# Designing a minibinder against a bacterial Rrf2 family protein

The target, an Rrf2 family protein from bacteria: MLLTREMDYALRILRALYLDGQLSAAAIAEKEHMPKAVTLKILKRLHAAGLVGSHRGPSGGYLIRRSCEELYLRDLFLALGDPVFVNRCQRPGYRCENRRPDSCGVCRELSRIQRALDGELRKTPLSAMFQEL

The starting binder: GEKEFKRLLKEFRAKFKEFKKIVKKIEKKGASPKDADKALDLKEELREIQFDILKELDKLIKEGGKEYEKYFKEVDEFDSVAEALRNALAQ

Predicted starting complex, target first:
Amino acid sequence: MLLTREMDYALRILRALYLDGQLSAAAIAEKEHMPKAVTLKILKRLHAAGLVGSHRGPSGGYLIRRSCEELYLRDLFLALGDPVFVNRCQRPGYRCENRRPDSCGVCRELSRIQRALDGELRKTPLSAMFQEL
Amino acid sequence: GEKEFKRLLKEFRAKFKEFKKIVKKIEKKGASPKDADKALDLKEELREIQFDILKELDKLIKEGGKEYEKYFKEVDEFDSVAEALRNALAQ
Repeated sequence: MLLTREMDYALRILRALYLDGQLSAAAIAEKEHMPKAVTLKILKRLHAAGLVGSHRGPSGGYLIRRSCEELYLRDLFLALGDPVFVNRCQRPGYRCENRRPDSCGVCRELSRIQRALDGELRKTPLSAMFQEL
Repeated sequence: GEKEFKRLLKEFRAKFKEFKKIVKKIEKKGASPKDADKALDLKEELREIQFDILKELDKLIKEGGKEYEKYFKEVDEFDSVAEALRNALAQ
């Protein structure tokens, strides 16, 4: 699946932090209508990836550490460890059981499509995605 | 509720056992295309089940079921094995 539930929730978390600034995990979960345990898990992954920071204490919470004007969907996919491939033959190290990849016309055409997808995932900064219309 | 949680946990445990086995095989012997595909399919399925379990755990704990807190550690173990798969496939 191109947009996983994890990716969808990560986008909701980043949107909440982008629009409102520093928020607790509970506040994010309430604002984005997400289970708190899921919100906490994804915040930990975003923190480990360097996309959010955290502060402890009564005025603590989470905040974005990277500029959303310089972040794209592809960056988020990579940060969560889920790079996007249009087919398994586009994965690094793939060995086709039926044919060699360099002689497969299907793999060549899917490589073109993969490059187009990668390009699209770098077009719109997250800040533009988070603006209300 | 508790009935849905138990159903999800049973499914999680069965798939996670298979997932751990195939990730260990990949770490030892490298990834065949078939093993890599199966592992990635299991990873996606397990992530979805994990989120559903976490949702049910939140409900049960909110209703006063403090005894359900112990299941977070078990369900979170998946994250470590999923990272191990990511590292093994990056070879």

All structures and binding outcomes here came from computational prediction, and none was measured in an experiment.

## Along the binder's second helix

The first variant, P33Q/K34N/D52W/F72K, produced a large predicted loss against the starting design, which served as the baseline. The binder's Pro33 had rested against the target's Tyr94 and Arg95, and Lys34 had only grazed the target's Glu97. Further along, Asp52 had formed a salt bridge with the target's Arg5, and Phe72, on the third helix, had leaned on the target's Ala37. The variant could not be placed reliably on the target. Losing a charge pair and a nonpolar contact may have contributed, but no single edit could be blamed.

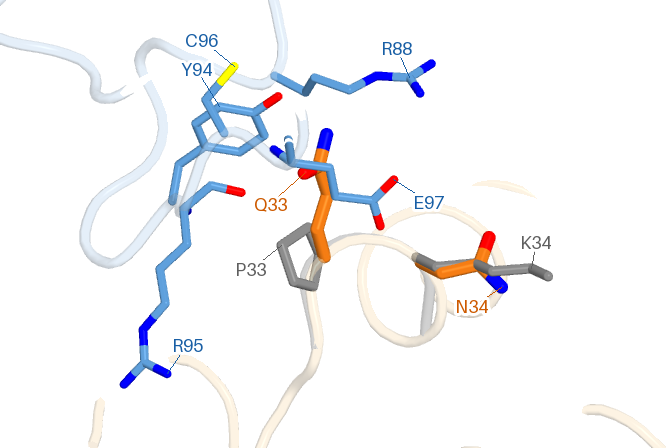
P33Q and K34N laid onto the earlier design's pose near the target's Arg88, Tyr94, Arg95, Cys96 and Glu97, with old side chains gray, new ones orange and target residues blue. In every panel, a dashed line is a polar contact in that particular model; only those that persist from model to model count as bonds in the text.

K43R was predicted to be neutral and was not kept. Lysine and arginine both carry a positive charge on a long side chain, and either one at binder position 43 formed a salt bridge with the target's Asp82.

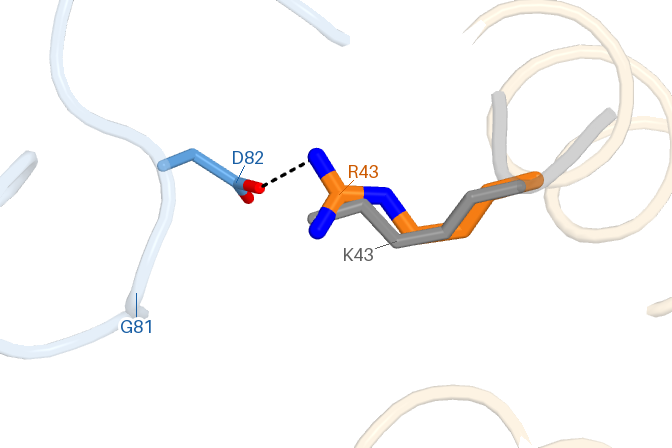
K43R beside the target's Gly81 and Asp82.

With A39G, predicted affinity stayed about level, so the baseline stood. Neither residue at this binder position made lasting contact with the target. Glycine tends to destabilize a helix, but no such cost was apparent here.

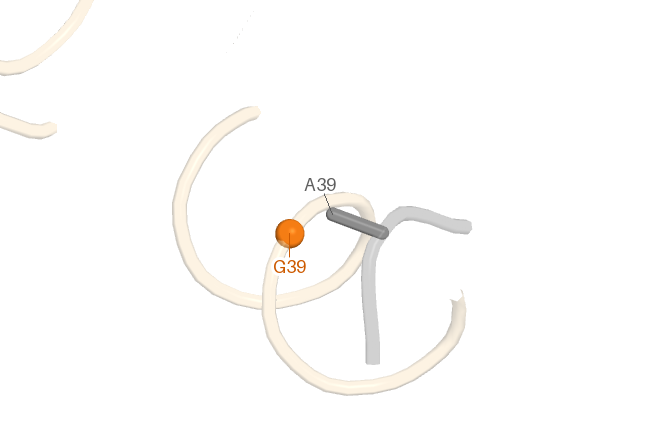
A39G, with no target residue close enough to be drawn.

## The target's basic patches

Predicted affinity fell steeply with K34P/D79L, and the complex had no dependable modelled arrangement. The binder's Asp79 had paired with the target's Lys41, which leucine cannot do. Proline at binder position 34 replaced a residue with little contact, but it could have disturbed the start of the second helix. Either edit, or both, might have been responsible.

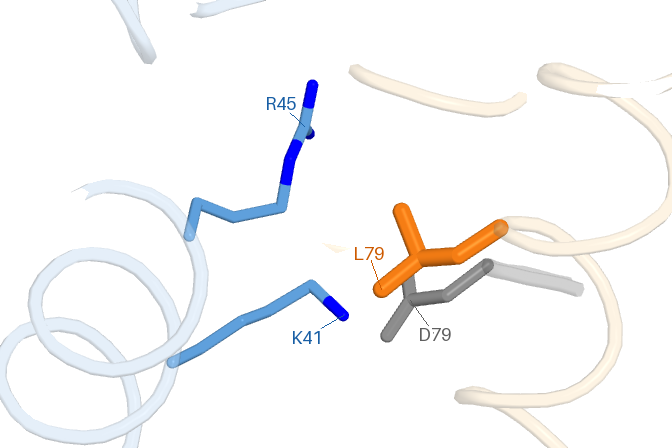
D79L near the target's Lys41 and Arg45.

P33N/Q50E brought a predicted gain and became the baseline. The binder's Asn33 kept proline's contacts with the target's Tyr94 and Arg95 and added a hydrogen bond to the Arg95 backbone. Where the binder's Gln50 had simply lain against the target's Lys41, Glu50 formed salt bridges with both Lys41 and Arg45. Elsewhere, the binder's Arg86 gained a hydrogen bond to the backbone of the target's Leu78, while its Leu40 lost touch with the target's Arg91. An amide beside an available backbone group and an acid between positive side chains both made chemical sense, though their contributions were not separated.

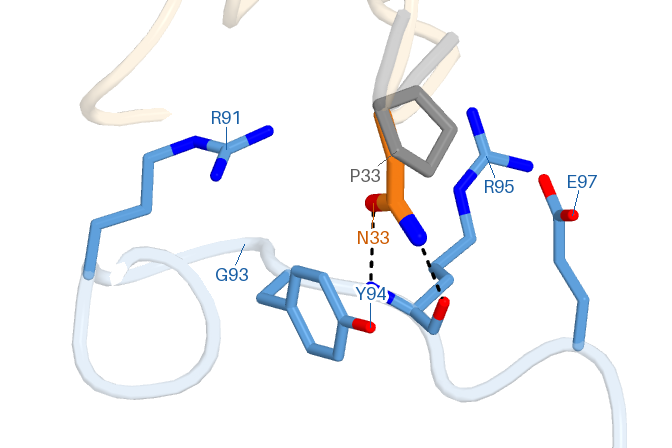
P33N beside the target's Arg91, Gly93, Tyr94, Arg95 and Glu97.

S32T/D37E/E48N/R86Y left predicted binding essentially unchanged and was set aside. Binder position 32 lost a marginal contact with the target's Arg91. Glu37 still lay against the target's Arg88 but lacked aspartate's salt bridges to Arg88 and Arg91. Asn48 gave up the salt bridge to the target's Arg5 while retaining a backbone hydrogen bond and side-chain contact with it. Tyr86 stayed against the target's Gly81 without bonding to Leu78, and the binder's Lys43 lost its pairing with the target's Asp82. The contacts did not explain why so much could be shed at no evident cost.

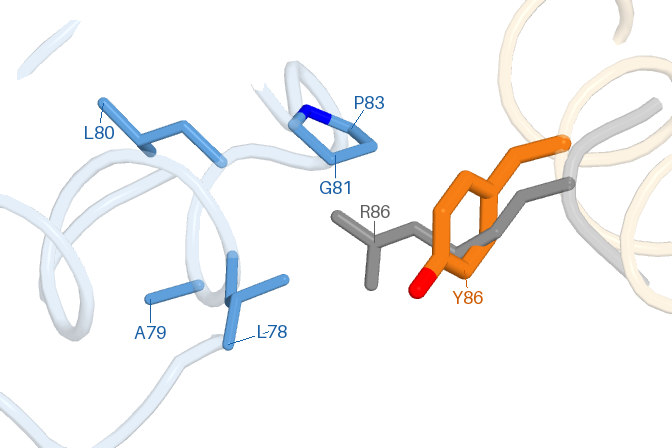
R86Y near the target's Leu78, Ala79, Leu80, Gly81 and Pro83.

The single edit D79N was predicted to diminish binding and was dropped. In the baseline, the binder's Asp79 formed salt bridges with the target's Lys41 and Arg45, whereas asparagine managed only a hydrogen bond to Lys41. The binder's Asp76 also lost its bridge to that lysine, which Phe51 now touched. Because asparagine is nearly the same shape as aspartate, the comparison suggested that the negative charge itself mattered here.

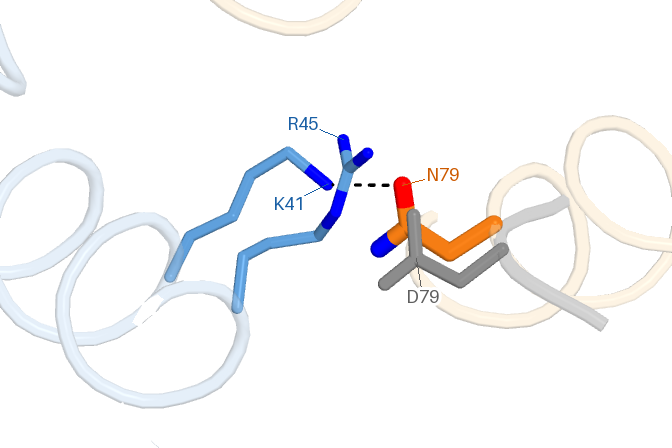
D79N facing the target's Lys41 and Arg45.

D37V made no appreciable difference to predicted affinity, and the baseline was retained. Valine remained against the target's Arg88 but could not form aspartate's salt bridges to Arg88 and Arg91. The binder's Glu44 picked up a hydrogen bond to the backbone of the target's Met1, and Asn33 stopped nestling against the target's Arg95. Salt bridges were evidently not all of equal value: those at position 37 seemed dispensable, perhaps because contact with the arginine's long side chain was enough.

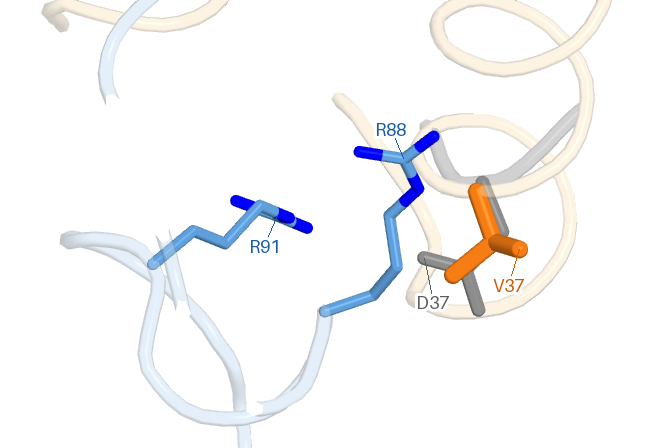
D37V beside the target's Arg88 and Arg91.

## The target's Glu6 and Tyr9, and the binder's outer surface

Predicted affinity rose with F51L, which was carried forward. The binder's Phe51 had touched the target's Arg5, Glu6, Tyr9, Val38 and Ile42. Leucine kept the contacts with Arg5, Glu6 and Tyr9 but no longer reached Val38 or Ile42. Since the gain came with less contact, the contacts alone did not account for it. One possibility was that a smaller, branched hydrophobic side chain fitted more comfortably than a rigid ring.

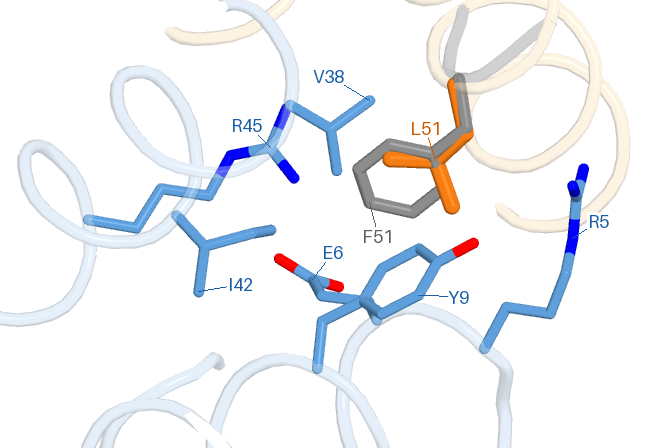
F51L among the target's Arg5, Glu6, Tyr9, Val38, Ile42 and Arg45.

K6E was neutral in the prediction and was not adopted. It reversed a charge on the binder's first helix, where neither lysine nor glutamate engaged the target.

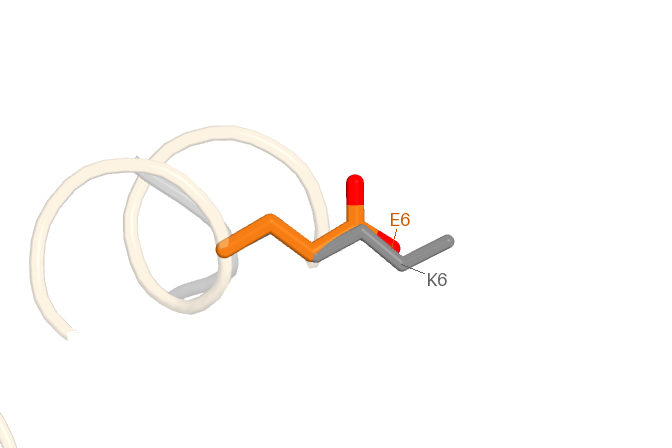
K6E, with no target residue near enough to show.

For K59E, predicted binding likewise held steady, leaving the baseline in place. Position 59 lay on the binder's second helix but had no persistent target contact with either charge. Adding negative charge away from the target's basic residues seemed to achieve little.

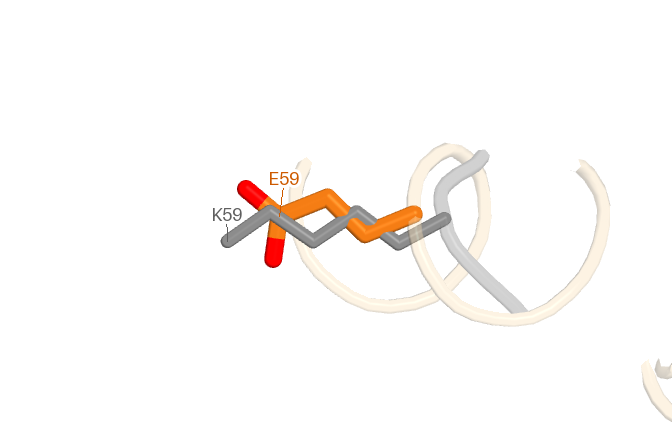
K59E, with no target residue within drawing range.

K38R/K43R/R47I/S80P was predicted to boost binding, and the whole set entered the baseline. The binder's Arg47 had sat against the target's Arg45, putting like charges together. Isoleucine removed that apposition and settled against the target's Glu6. At binder position 43, lysine had bonded to the backbone of the target's Gly81 and paired with Asp82. Arginine gave up the pairing but lay against Gly81 and hydrogen-bonded to the backbone of both Leu80 and Gly81. Binder positions 38 and 80 stayed clear of the target before and after. Relief of repulsion was a plausible explanation, especially as K43R alone had been neutral in an earlier background, but R47I was never tested by itself.

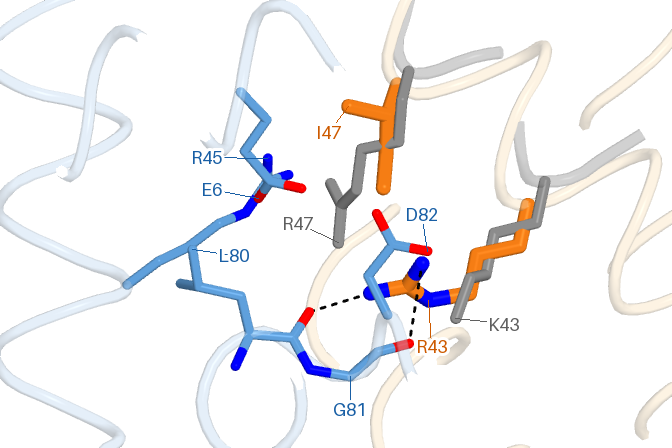
K43R and R47I near the target's Glu6, Arg45, Leu80, Gly81 and Asp82.

## The target's Arg5 and the polar rim

A large predicted loss followed E48L/L51T/K55E/R86Q, and the variant was discarded. Leucine at binder position 48 lost both the salt bridge and the backbone hydrogen bond to the target's Arg5. Thr51 touched the target's Arg5 and Val38 but let go of Glu6 and Tyr9. Glu55 stayed beside the target's Pro35, as lysine had, and added a hydrogen bond to Tyr9. Gln86 merely brushed the target's Leu78 and Gly81, where arginine had bonded to the backbone of Leu78 and Ala79. The binder's Asp58 also came away from the target's Ala37. Positions 48 and 86 had tolerated other replacements, which cast some suspicion on the small, polar threonine at 51, without isolating it.

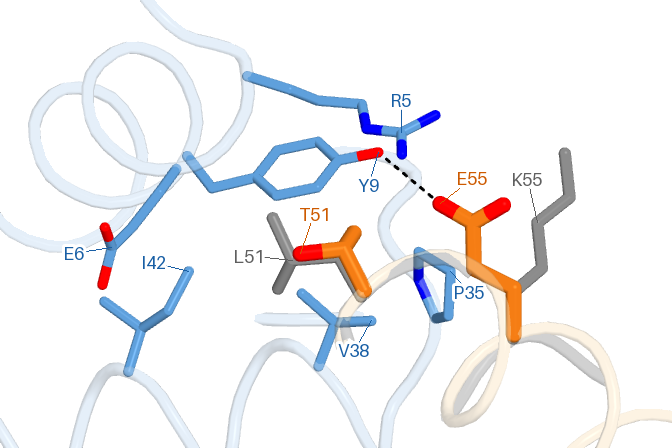
L51T and K55E near the target's Arg5, Glu6, Tyr9, Pro35, Val38 and Ile42.

D41N/E50D/D52N/D79S was predicted to be strongly deleterious and was also left behind. The binder's Asn41 lost aspartate's salt bridge to the target's Arg88. Asp50, shorter than glutamate, still paired with the target's Lys41 but no longer with Arg45. Asn52 and Ser79 offered only hydrogen bonds, to the target's Arg5 and Lys41 respectively, in place of salt bridges. The binder's Arg43 shifted off the target's Gly81, which Arg86 now touched, and came close to the like-charged Arg45. That target arginine had thus lost its acidic partners and gained a positive neighbor. The result fitted the one for D79N, although the damage could not be divided among the edits.

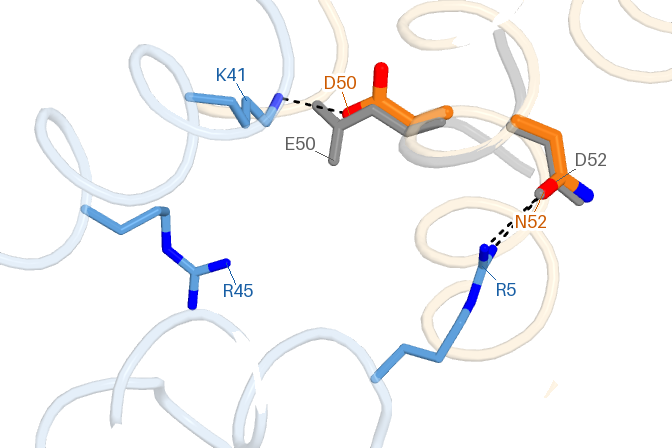
E50D and D52N beside the target's Arg5, Lys41 and Arg45.

With D37Y/R43S, predicted affinity fell, so neither edit was kept. The binder's Tyr37 lay against the target's Arg88 and Arg91 but gave up the salt bridge to Arg91. Ser43 lost arginine's hold on the target's Leu80 and Gly81, presumably being too short. The binder's Asp41 and Arg86 lost their bonds to the target's Arg88 and Leu78 respectively, while Asp79 gained a bridge to the target's Lys44. Earlier tolerance at position 37 made R43S a reasonable suspect, but tyrosine's bulk could also have unsettled its neighbors.

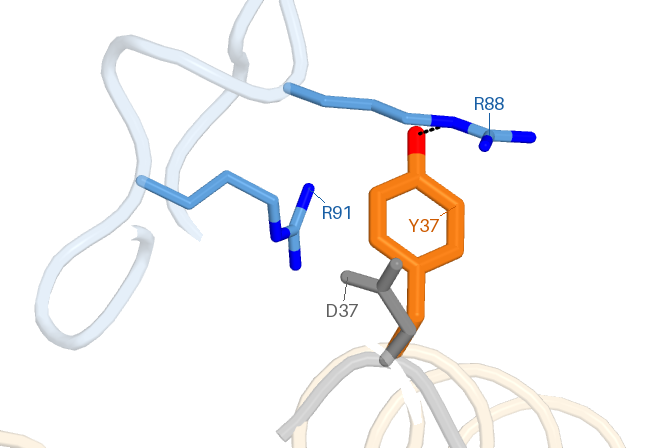
D37Y against the target's Arg88 and Arg91.

K62D/E69K gave neither a predicted gain nor a loss and was not carried forward. Both binder positions remained out of contact with the target. The binder's Leu51 picked up a contact with the target's Val38, to no evident effect.

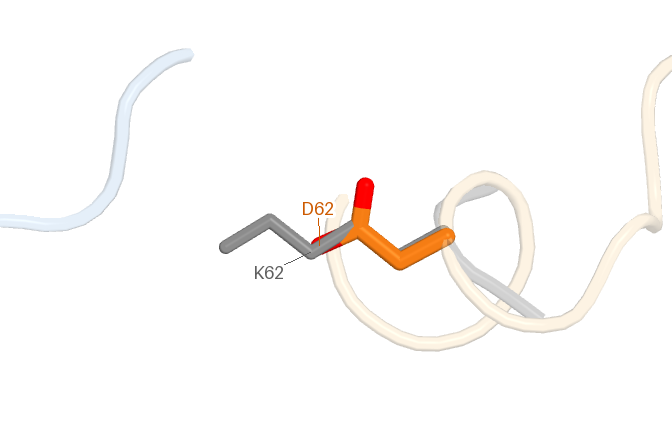
K62D, with no target residue close enough to appear.

## The interface as a whole

The best design combined P33N/K38R/K43R/R47I/Q50E/F51L/S80P. It showed a large predicted gain over the start, and its interface was modelled with confidence.

Its sequence: GEKEFKRLLKEFRAKFKEFKKIVKKIEKKGASNKDADRALDLREELIEIELDILKELDKLIKEGGKEYEKYFKEVDEFDPVAEALRNALAQ

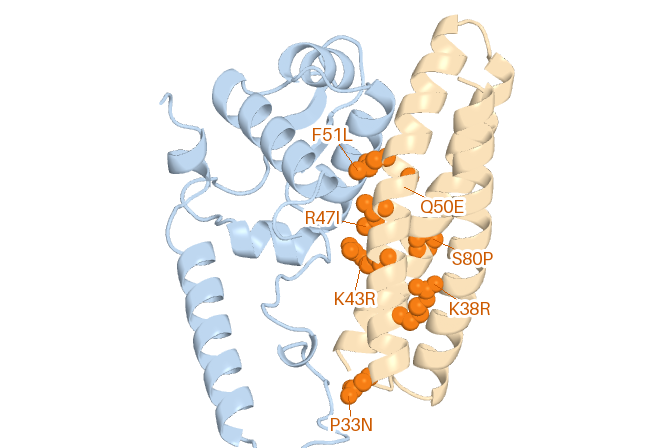
The whole final complex, with the target pale blue, the binder pale orange and side chains that differ from the start as orange spheres.

The predictions favored a binder whose second and third helices presented acids to the target's Lys41, Lys44 and Arg45. The evidence was clearest for binder Asp79, with Glu50 and Asp76 completing the cluster. Beside it, they favored a medium-sized hydrophobic residue at binder position 51, leucine over phenylalanine, against the target's Arg5, Glu6 and Tyr9. An uncharged Ile47 appeared to suit the space near the target's Glu6 and Arg45, though it arrived with other edits.

Around this center, the favored design held the target's Arg5 with Glu48 and Asp52, and covered the target's Ala37 with Leu54 and Phe72. It reached the target's backbone through a long basic side chain at 43 and an asparagine at 33. Binder position 37 accepted glutamate or valine, and charge reversals away from the interface made little predicted difference.

The changes to avoid, according to the predictions, were removing the charge at binder position 79 and stripping several interface acids at once. Less certainly, they also argued against shrinking positions 43 or 51 to small polar residues and against placing a positive side chain next to the target's Arg45.